# Designing a minibinder against a Halomonas nuclease-superfamily protein

The site on this Halomonas PD-(D/E)XK nuclease superfamily protein posed a problem of mixed chemistry. Greasy side chains, which favor burial, lay among charged groups and exposed loop backbone, which need water or polar partners. An 82-residue minibinder had to accommodate both with two helices. All structures and binding effects described here were computed, not measured.

Target: MISLTANRMSALDKAFLLCNQAENFDDFASGVHILLDRAVNSAEQEAHILFESGSVEDGWTSKIIARLDNGFCLKARPATAGGNADIVIEHLSGDFTIICESKILGEIPNSTSKYYNNHLLEGMKQLVTRYSTATVGQDHCILLIFCFAPMMRDAIDKWKQYFFDKSKNGTDDDKKHFKNLGDYNFVSYVGQRGFFTSHTHHSSGYPVKVRHVPVCLYHQPVDKSAKRKT

Starting binder: SSESDRRKKKRLIRFFALSLKNMKKFLKDYEDGGDPDDDDFADKFRNYLDTLIAFVRIIKAMGFSPEELKELLREIAEVLRE

Here is the predicted structure of the unmutated complex.
Amino acid sequence: MISLTANRMSALDKAFLLCNQAENFDDFASGVHILLDRAVNSAEQEAHILFESGSVEDGWTSKIIARLDNGFCLKARPATAGGNADIVIEHLSGDFTIICESKILGEIPNSTSKYYNNHLLEGMKQLVTRYSTATVGQDHCILLIFCFAPMMRDAIDKWKQYFFDKSKNGTDDDKKHFKNLGDYNFVSYVGQRGFFTSHTHHSSGYPVKVRHVPVCLYHQPVDKSAKRKT
Amino acid sequence: SSESDRRKKKRLIRFFALSLKNMKKFLKDYEDGGDPDDDDFADKFRNYLDTLIAFVRIIKAMGFSPEELKELLREIAEVLRE
């Protein structure tokens, strides 16, 4: 693709170019995941400034969209219809679409609401039933997890254990939706955030891949100016 | 090789022009009722700036010829003329 000049490009520049020039879904998806990691890292670094009392999934979803959307290699937008796919990520050609669902995990400060693994499971069902058919150009999805729990690594490990358990030992509905659930090795993705799963799509029968993307939003603010900005 | 590179550069030029159009629309939407204190507007604007920086780096890395740079300039001028 890029010859001798590629050695002067950063990993981020290569991701932009990969998304822009993608001629297949795996190339697009691998670039998207790098750009998403950048958007997530940016949001995490500013969590204490961006946090608002009572902030919900929609508020944090909007911040990820704003950090991801660009007219150069992809469009990221909220879903339009009454469905609750929270982010639609599209290649500029229209050939490739990645659907993203966002959910909160943990306890939002100054809120009585607590969100556990069953909330994420509901998000997975919404993601695979409403928006993905696992057909050409639509077989890769994202569960974006806004994590307000301390020890995020442990929380995400527990989510994975819970999800795999429900796919095998849960209700008939759980098992129907996530047949043949297993780890997925997306070799084109060179980052380290989160994990990938694959299962047989309940309607089309083709494999669907889902990246589970944790966002670390647990923060105990000590800076009075950060609180005023929320 | 050469035709493949030329096609990739044309696609890059086209999508950069689209990015500029998207930025113009974003700025017009801001004028039409945007809240300057809305973090989403500031974040999206930052992302467009980062995109411009990445584009300049990509142009240098791909080694655009003077004729290809003229084509890029024409596309930019067309977007700005609107």
């Amino acid at each position: 693709m890029i010859s001798l000049t590629a050695n002067r490009m950063s990993a981020l520049d290569k991701a932009f170019l990969l998304c822009n020039q993608a001629e297949n879904f795996d190339d697009f998806a691998s670039g998207v995941h790098i750009l998403l990691d950048r958007a997530v890292n940016s949001a995490e670094q500013e969590a204490h400034i961006l946090f608002e009392s009572g902030s919900v999934e929609d508020g944090w979803t909007s911040k990820i969209i704003a950090r991801l959307d660009n007219g150069f290699c992809l469009k990221a937008r909220p879903a339009t219809a009454g469905g609750n796919a929270d982010i639609v990520i599209e290649h500029l050609s229209g050939d490739f679409t990645i659907i993203c669902e966002s959910k909160i995990l943990g306890e939002i400060p100054n809120s009585t609401s607590k969100y556990y693994n069953n909330h994420l499971l509901e998000g997975m069902k919404q993601l695979v039933t409403r928006y993905s058919t696992a057909t050409v150009g639509q077989d890769h999805c994202i569960l974006l997890i806004f994590c307000f729990a301390p020890m995020m690594r442990d929380a995400i490990d527990k989510w994975k254990q819970y999800f795999f358990d429900k796919s095998k030992n849960g209700t008939d509905d759980d098992k129907k939706h996530f047949k043949n659930l297993g780890d997925y090795n997306f070799v084109s993705y060179v980052g380290q955030r989160g994990f990938f799963t694959s299962h047989t799509h309940h309607s089309s029968g083709y494999p669907v891949k889902v990246r589970h993307v944790p966002v670390c939003l647990y923060h105990q603010p000590v800076d009075k100016s950060a609180k005023r900005k929320t | 090789s050469s035709e493949s590179d030329r096609r990739k550069k044309k696609r890059l030029i086209r999508f950069f022009a689209l990015s500029l159009k998207n930025m113009k629309k974003f700025l017009k939407d801001y004028e039409d009722g945007g809240d300057p204190d809305d973090d989403d507007f500031a974040d999206k604007f930052r992302n467009y700036l980062d995109t411009l920086i990445a584009f300049v780096r990509i142009i240098k890395a791909m080694g655009f010829s003077p004729e290809e740079l003229k084509e890029l300039l024409r596309e930019i001028a067309e977007v700005l003329r609107e």

Each trial edited the parent, meaning the best design so far. Residues belong to the binder unless labelled as the target's.

## The charged rim and the loop contacts

Trial 1 made D39E in helix 2, where Asp39 grazed target Lys63. With this swap, the binder was predicted to bind much like the parent. The longer glutamate formed a salt bridge with that lysine, but exposed ion pairs compete with water, which may explain the lack of benefit.

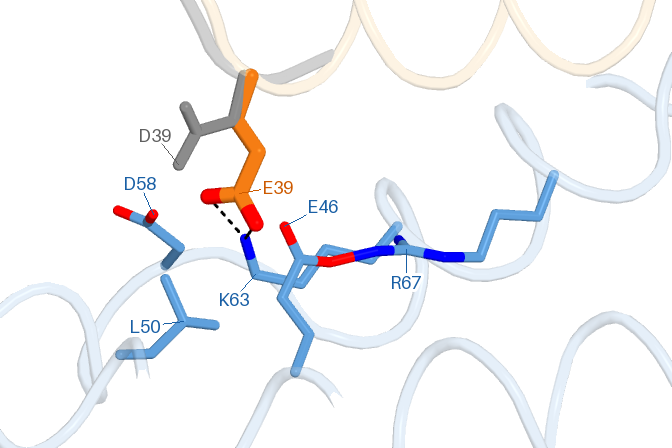
D39E near target Lys63 and Arg67, with the old side chain gray, the new one orange and target residues blue. In every panel, a dashed line is a polar contact in that particular model; the text counts only contacts that most of the models share.

Trial 2 made F15I in helix 1, where Phe15 lay against target Asn20, His91 and Leu92. The variant's predicted binding underperformed the parent's. No reliable pose emerged, but a branched aliphatic side chain plausibly could not replace the ring's broad face.

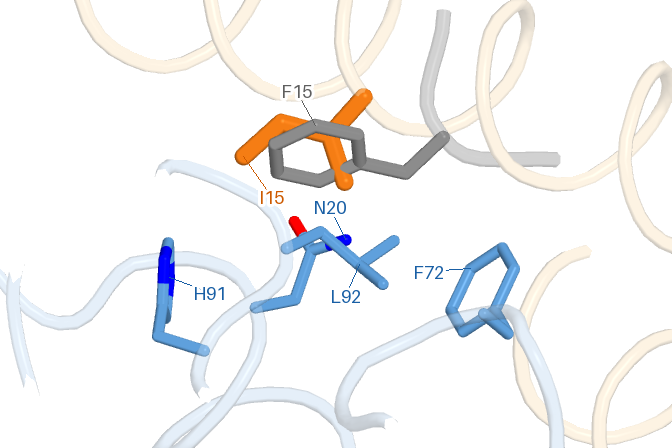
F15I with target Asn20, Phe72, His91 and Leu92.

Trial 3 combined K44Y and M62L. Lys44 rested on target Ala66, while Met62 brushed target Thr5 and Leu17. The computed result was parity with the parent. Tyr44 added contact with target Asp69 and Leu62 had no stable partner, suggesting small or offsetting effects.

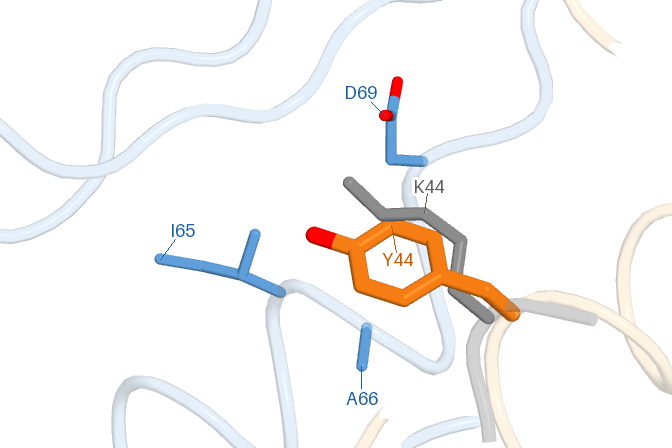
K44Y with target Ile65, Ala66 and Asp69.

Trial 4 paired M62L with Y48H, replacing a tyrosine that skimmed target Asp69 and Gly71. Predicted binding again resembled the parent's. His48 made no lasting contact and Leu62 only grazed target Ser3 and Thr5, so both positions seemed peripheral.

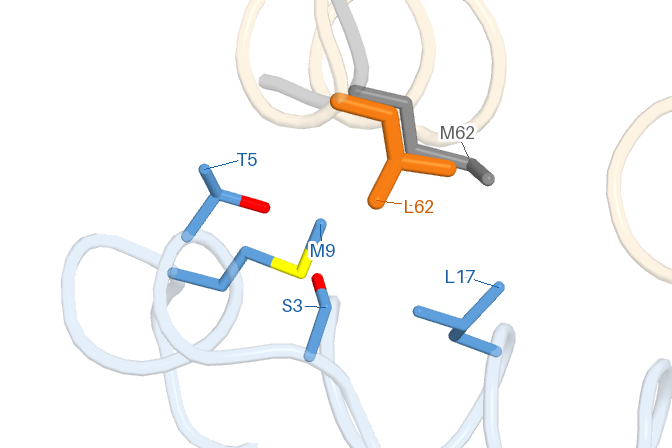
M62L with target Ser3, Thr5, Met9 and Leu17.

Trial 5 combined K8T and F15L. Lys8 touched and hydrogen-bonded to target Met1 and Gln21, and Phe15 sat as before. Modelled binding fell short of the parent's, and the pose was uncertain. Losing the ring again was a plausible cause, though Thr8 could have contributed. The starting design remained the parent.

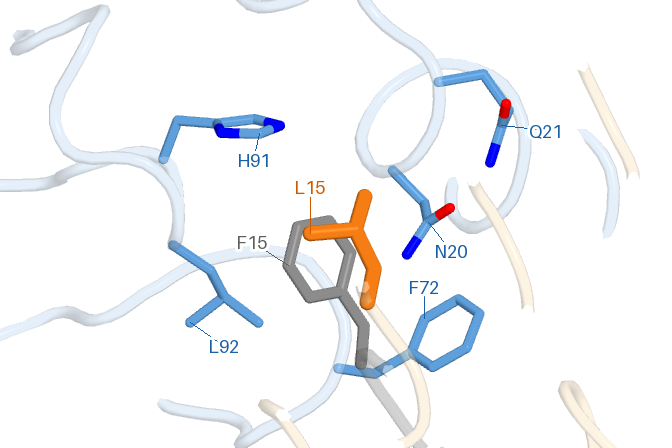
F15L with target Asn20, Gln21, Phe72, His91 and Leu92.

## Around target Phe16 and Gln21

Trial 6 made I58F in helix 2, where Ile58 contacted target Leu17 and Phe72. The computed result was a large gain, and this variant became the parent. Phe58 reached target Ile2, Met9, Asp13 and Phe16, while Leu12 moved from target Phe72 to target Phe16. The ring probably filled this largely hydrophobic patch more completely.

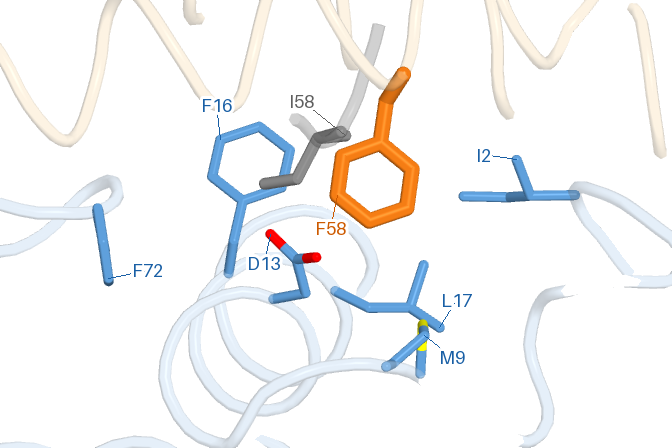
I58F with target Ile2, Met9, Asp13, Phe16, Leu17 and Phe72.

Trial 7 combined K8V with F58I, reverting that ring. Lys8 lay against target Gln21 and hydrogen-bonded to it through its own backbone. With these swaps, the binder was predicted to be much weaker. Val8 lost the hydrogen bond, and Ile58 settled on target Met9, Leu17 and Phe72. Given trial 6, the reversion probably explained much of the loss.

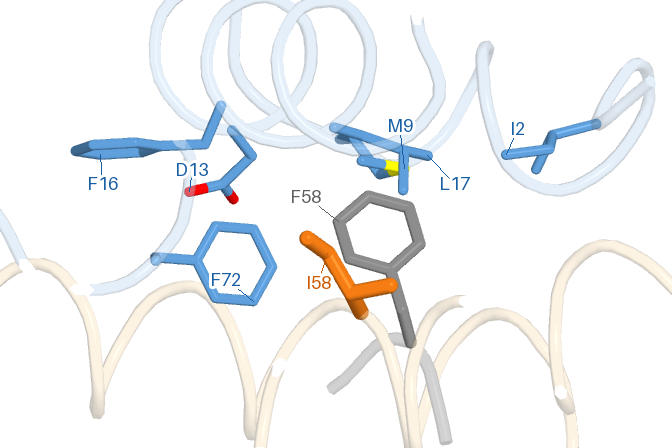
F58I with target Ile2, Met9, Asp13, Phe16, Leu17 and Phe72.

Trial 8 made F58Y, adding a hydroxyl to the ring beside target Ile2, Met9, Asp13 and Phe16. Predicted binding fell far below the parent's. Tyr58 shifted to target Met1, Phe16, Leu17 and Gln21, suggesting that the original niche could not accommodate a polar tip.

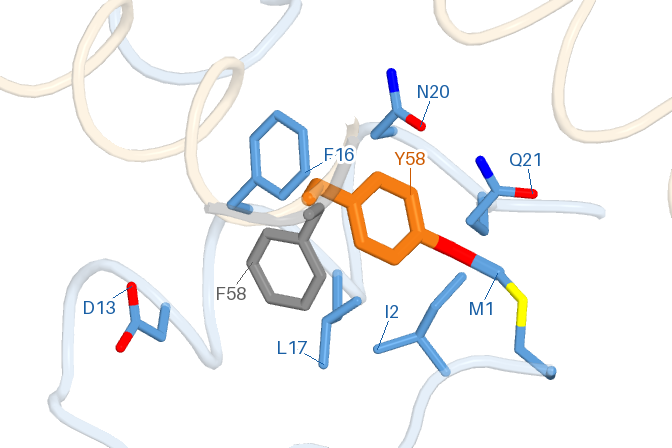
F58Y with target Met1, Ile2, Asp13, Phe16, Leu17 and Gln21.

Trial 9 combined R11W and F26S. Arg11 touched target Gln21 and hydrogen-bonded to the backbone of target Asn20 and Ala22, while Phe26 grazed target Asn70. The computed result was a large loss, with no dependable pose. Tryptophan cannot reproduce arginine's spread of hydrogen-bond donors, although losing Phe26 might also have unsettled the fold.

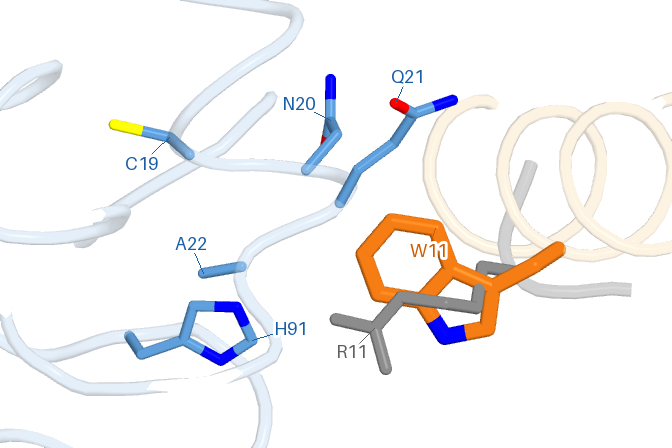
R11W with target Asn20, Gln21, Ala22 and His91.

Trial 10 enlarged both rings with F15Y and F58W. Phe15 now contacted target Cys73, His91, Leu92 and Ser93, and Phe58 occupied its hydrophobic niche. The edited binder was predicted to be far weaker. Tyr15 lost target Cys73 and Leu92, Trp58 lost target Ile2 and Phe16, and Arg11 lost its bonds to the target's backbone. Either ring might have been too large.

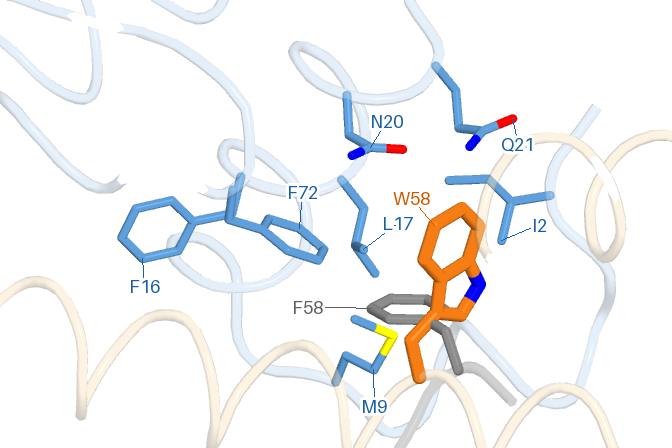
F58W with target Ile2, Met9, Phe16, Leu17, Gln21 and Phe72.

## The middle of helix 2 and the interface edges

Trial 11 combined T51G and L52A. Thr51 touched target Phe72 and hydrogen-bonded to its backbone, whereas Leu52 had no consistent target contact. The variant's predicted binding outperformed the parent's, and both edits were kept. Gly51 only skimmed target Phe16 and Phe72, and Ala52 stayed uninvolved, but Lys44 gained a salt bridge with target Asp69 and Asn47 a hydrogen bond to target Arg38. Less bulk may have let the helix settle better, though neither edit was tested alone.

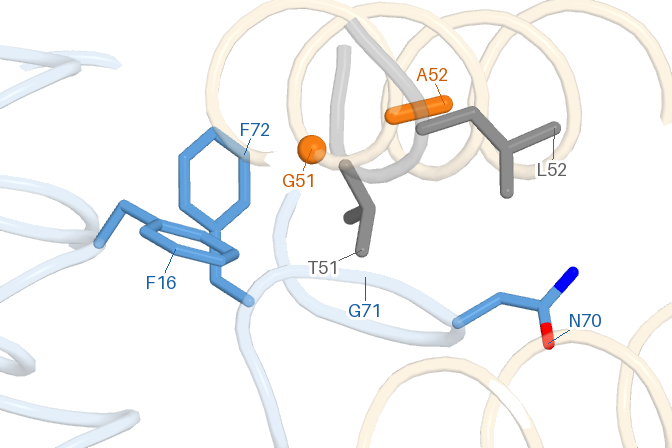
T51G and L52A with target Phe16, Asn70, Gly71 and Phe72.

Trial 12 combined K8M and D40I. Lys8 still engaged target Gln21, and Asp40 touched target Ala66. The computed result was a gain, making this the parent. Met8 kept the backbone hydrogen bond and added target Ile2, while Ile40 spread across target Ser62, Lys63 and Ala66. Ser19 also gained hydrogen bonds to target Asn70. Broader nonpolar contact probably helped, but the credit could not be divided.

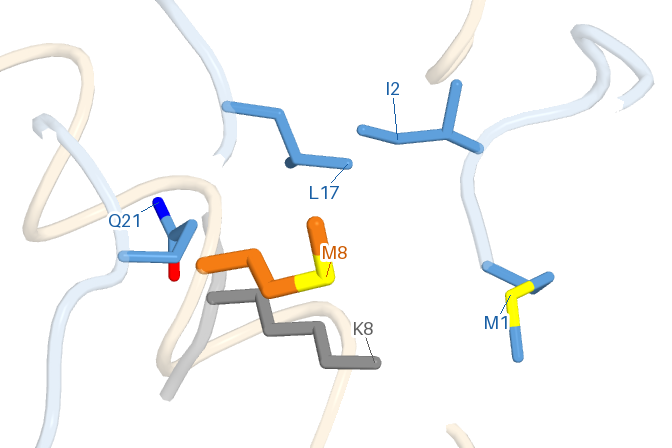
K8M with target Met1, Ile2, Leu17 and Gln21.

## Polar contacts and their neighbors

Trial 13 made R57W, replacing the arginine that formed a salt bridge with target Asp13. The binder was predicted to end up much weaker. Trp57 scarcely reached the aspartate, and Leu12 and Phe15 lost contacts too. This ion pair, adjoining Phe58's niche, may have helped position both helices.

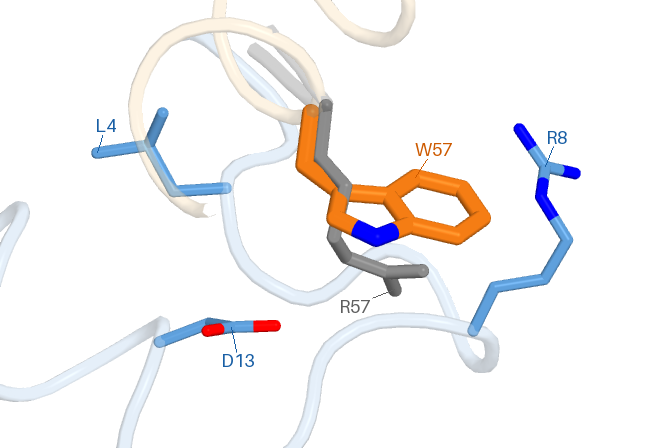
R57W with target Leu4, Arg8 and Asp13.

Trial 14 combined D5L and A61I. Asp5 grazed target Met1, and Ala61 grazed target Ile2 and Leu4. Modelled binding greatly underperformed the parent's. Leu5 found no stable partner, Ile61 pressed on target Thr5 and Met9, and the pose shifted. Extra bulk at position 61 may have displaced the binder.

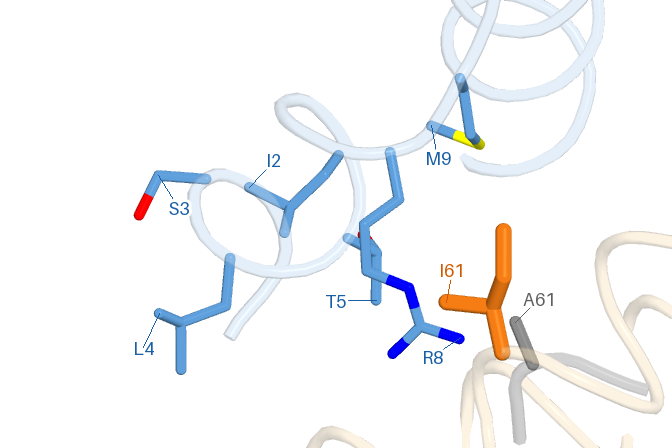
A61I with target Ile2, Leu4, Thr5 and Met9.

Trial 15 combined L18I and N47S. Leu18 rested on target Leu92, while Asn47 hydrogen-bonded to target Arg38 and the backbone of target Leu68 and Asp69. The computed result was a large loss. Ile18 kept its contact, but Ser47 traded that network for a bond to the backbone of target Arg67. Serine was probably too short to replace the amide, though Ile18 could not be cleared.

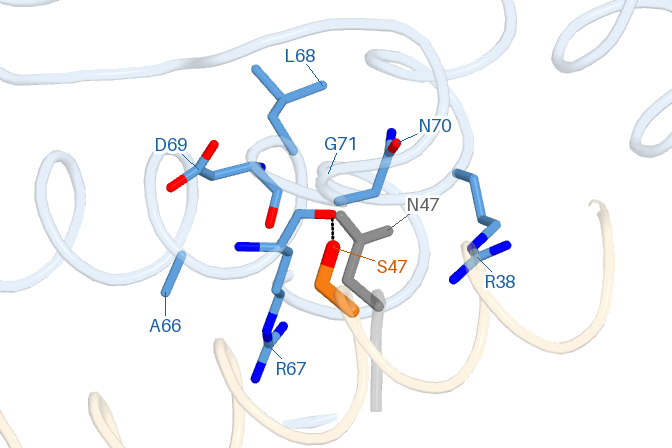
N47S with target Arg38, Arg67, Leu68, Asp69 and Asn70.

Trial 16 combined F15N and L27I. Phe15 lay against target Cys73, His91, Leu92 and Ser93, while Leu27 had no regular target contact. These swaps gave a far weaker predicted binder. Asn15 hydrogen-bonded to the backbone of target Asn20 but left the ring's partners, Ile27 stayed uninvolved, and the pose moved. Lost aromatic packing was the likelier cause.

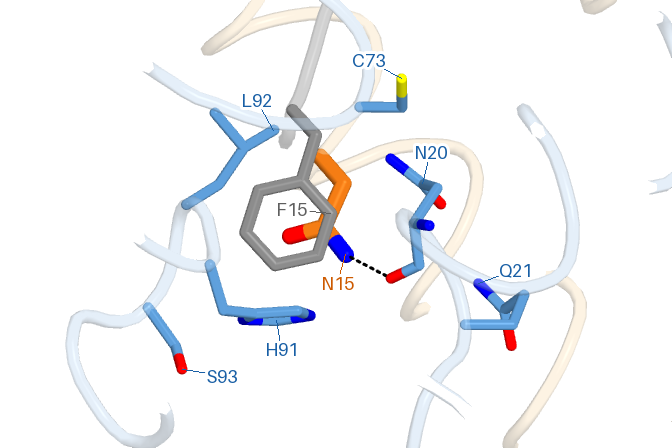
F15N with target Asn20, Cys73, His91, Leu92 and Ser93.

## What this target wants from a binder

The best design came from trial 12 and carried K8M, D40I, T51G, L52A and I58F. Its interface was modelled with confidence, and its predicted binding far exceeded that of the starting design.

Final binder: SSESDRRMKKRLIRFFALSLKNMKKFLKDYEDGGDPDDDIFADKFRNYLDGAIAFVRFIKAMGFSPEELKELLREIAEVLRE

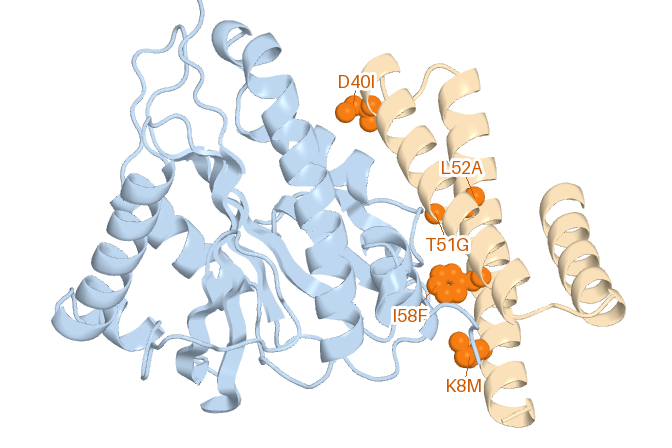
The final complex, with the target pale blue, the binder pale orange and side chains that differ from the start as orange spheres.

The predictions favored two phenylalanines: Phe58 against the target's Phe16 patch, and Phe15 against target His91 and Leu92. Around them, they favored Arg57 paired with target Asp13 and, less certainly because those edits came in pairs, Arg11 and Asn47 bonding to the target's backbone. Small residues at 51 and 52 were favored together, as were nonpolar ones at 8 and 40, while positions 39, 44, 48 and 62 tolerated the changes tried.

The predictions argued against replacing either phenylalanine, even with another aromatic residue, against trading the arginines for tryptophan or shortening Asn47, and tentatively against adding bulk at 61.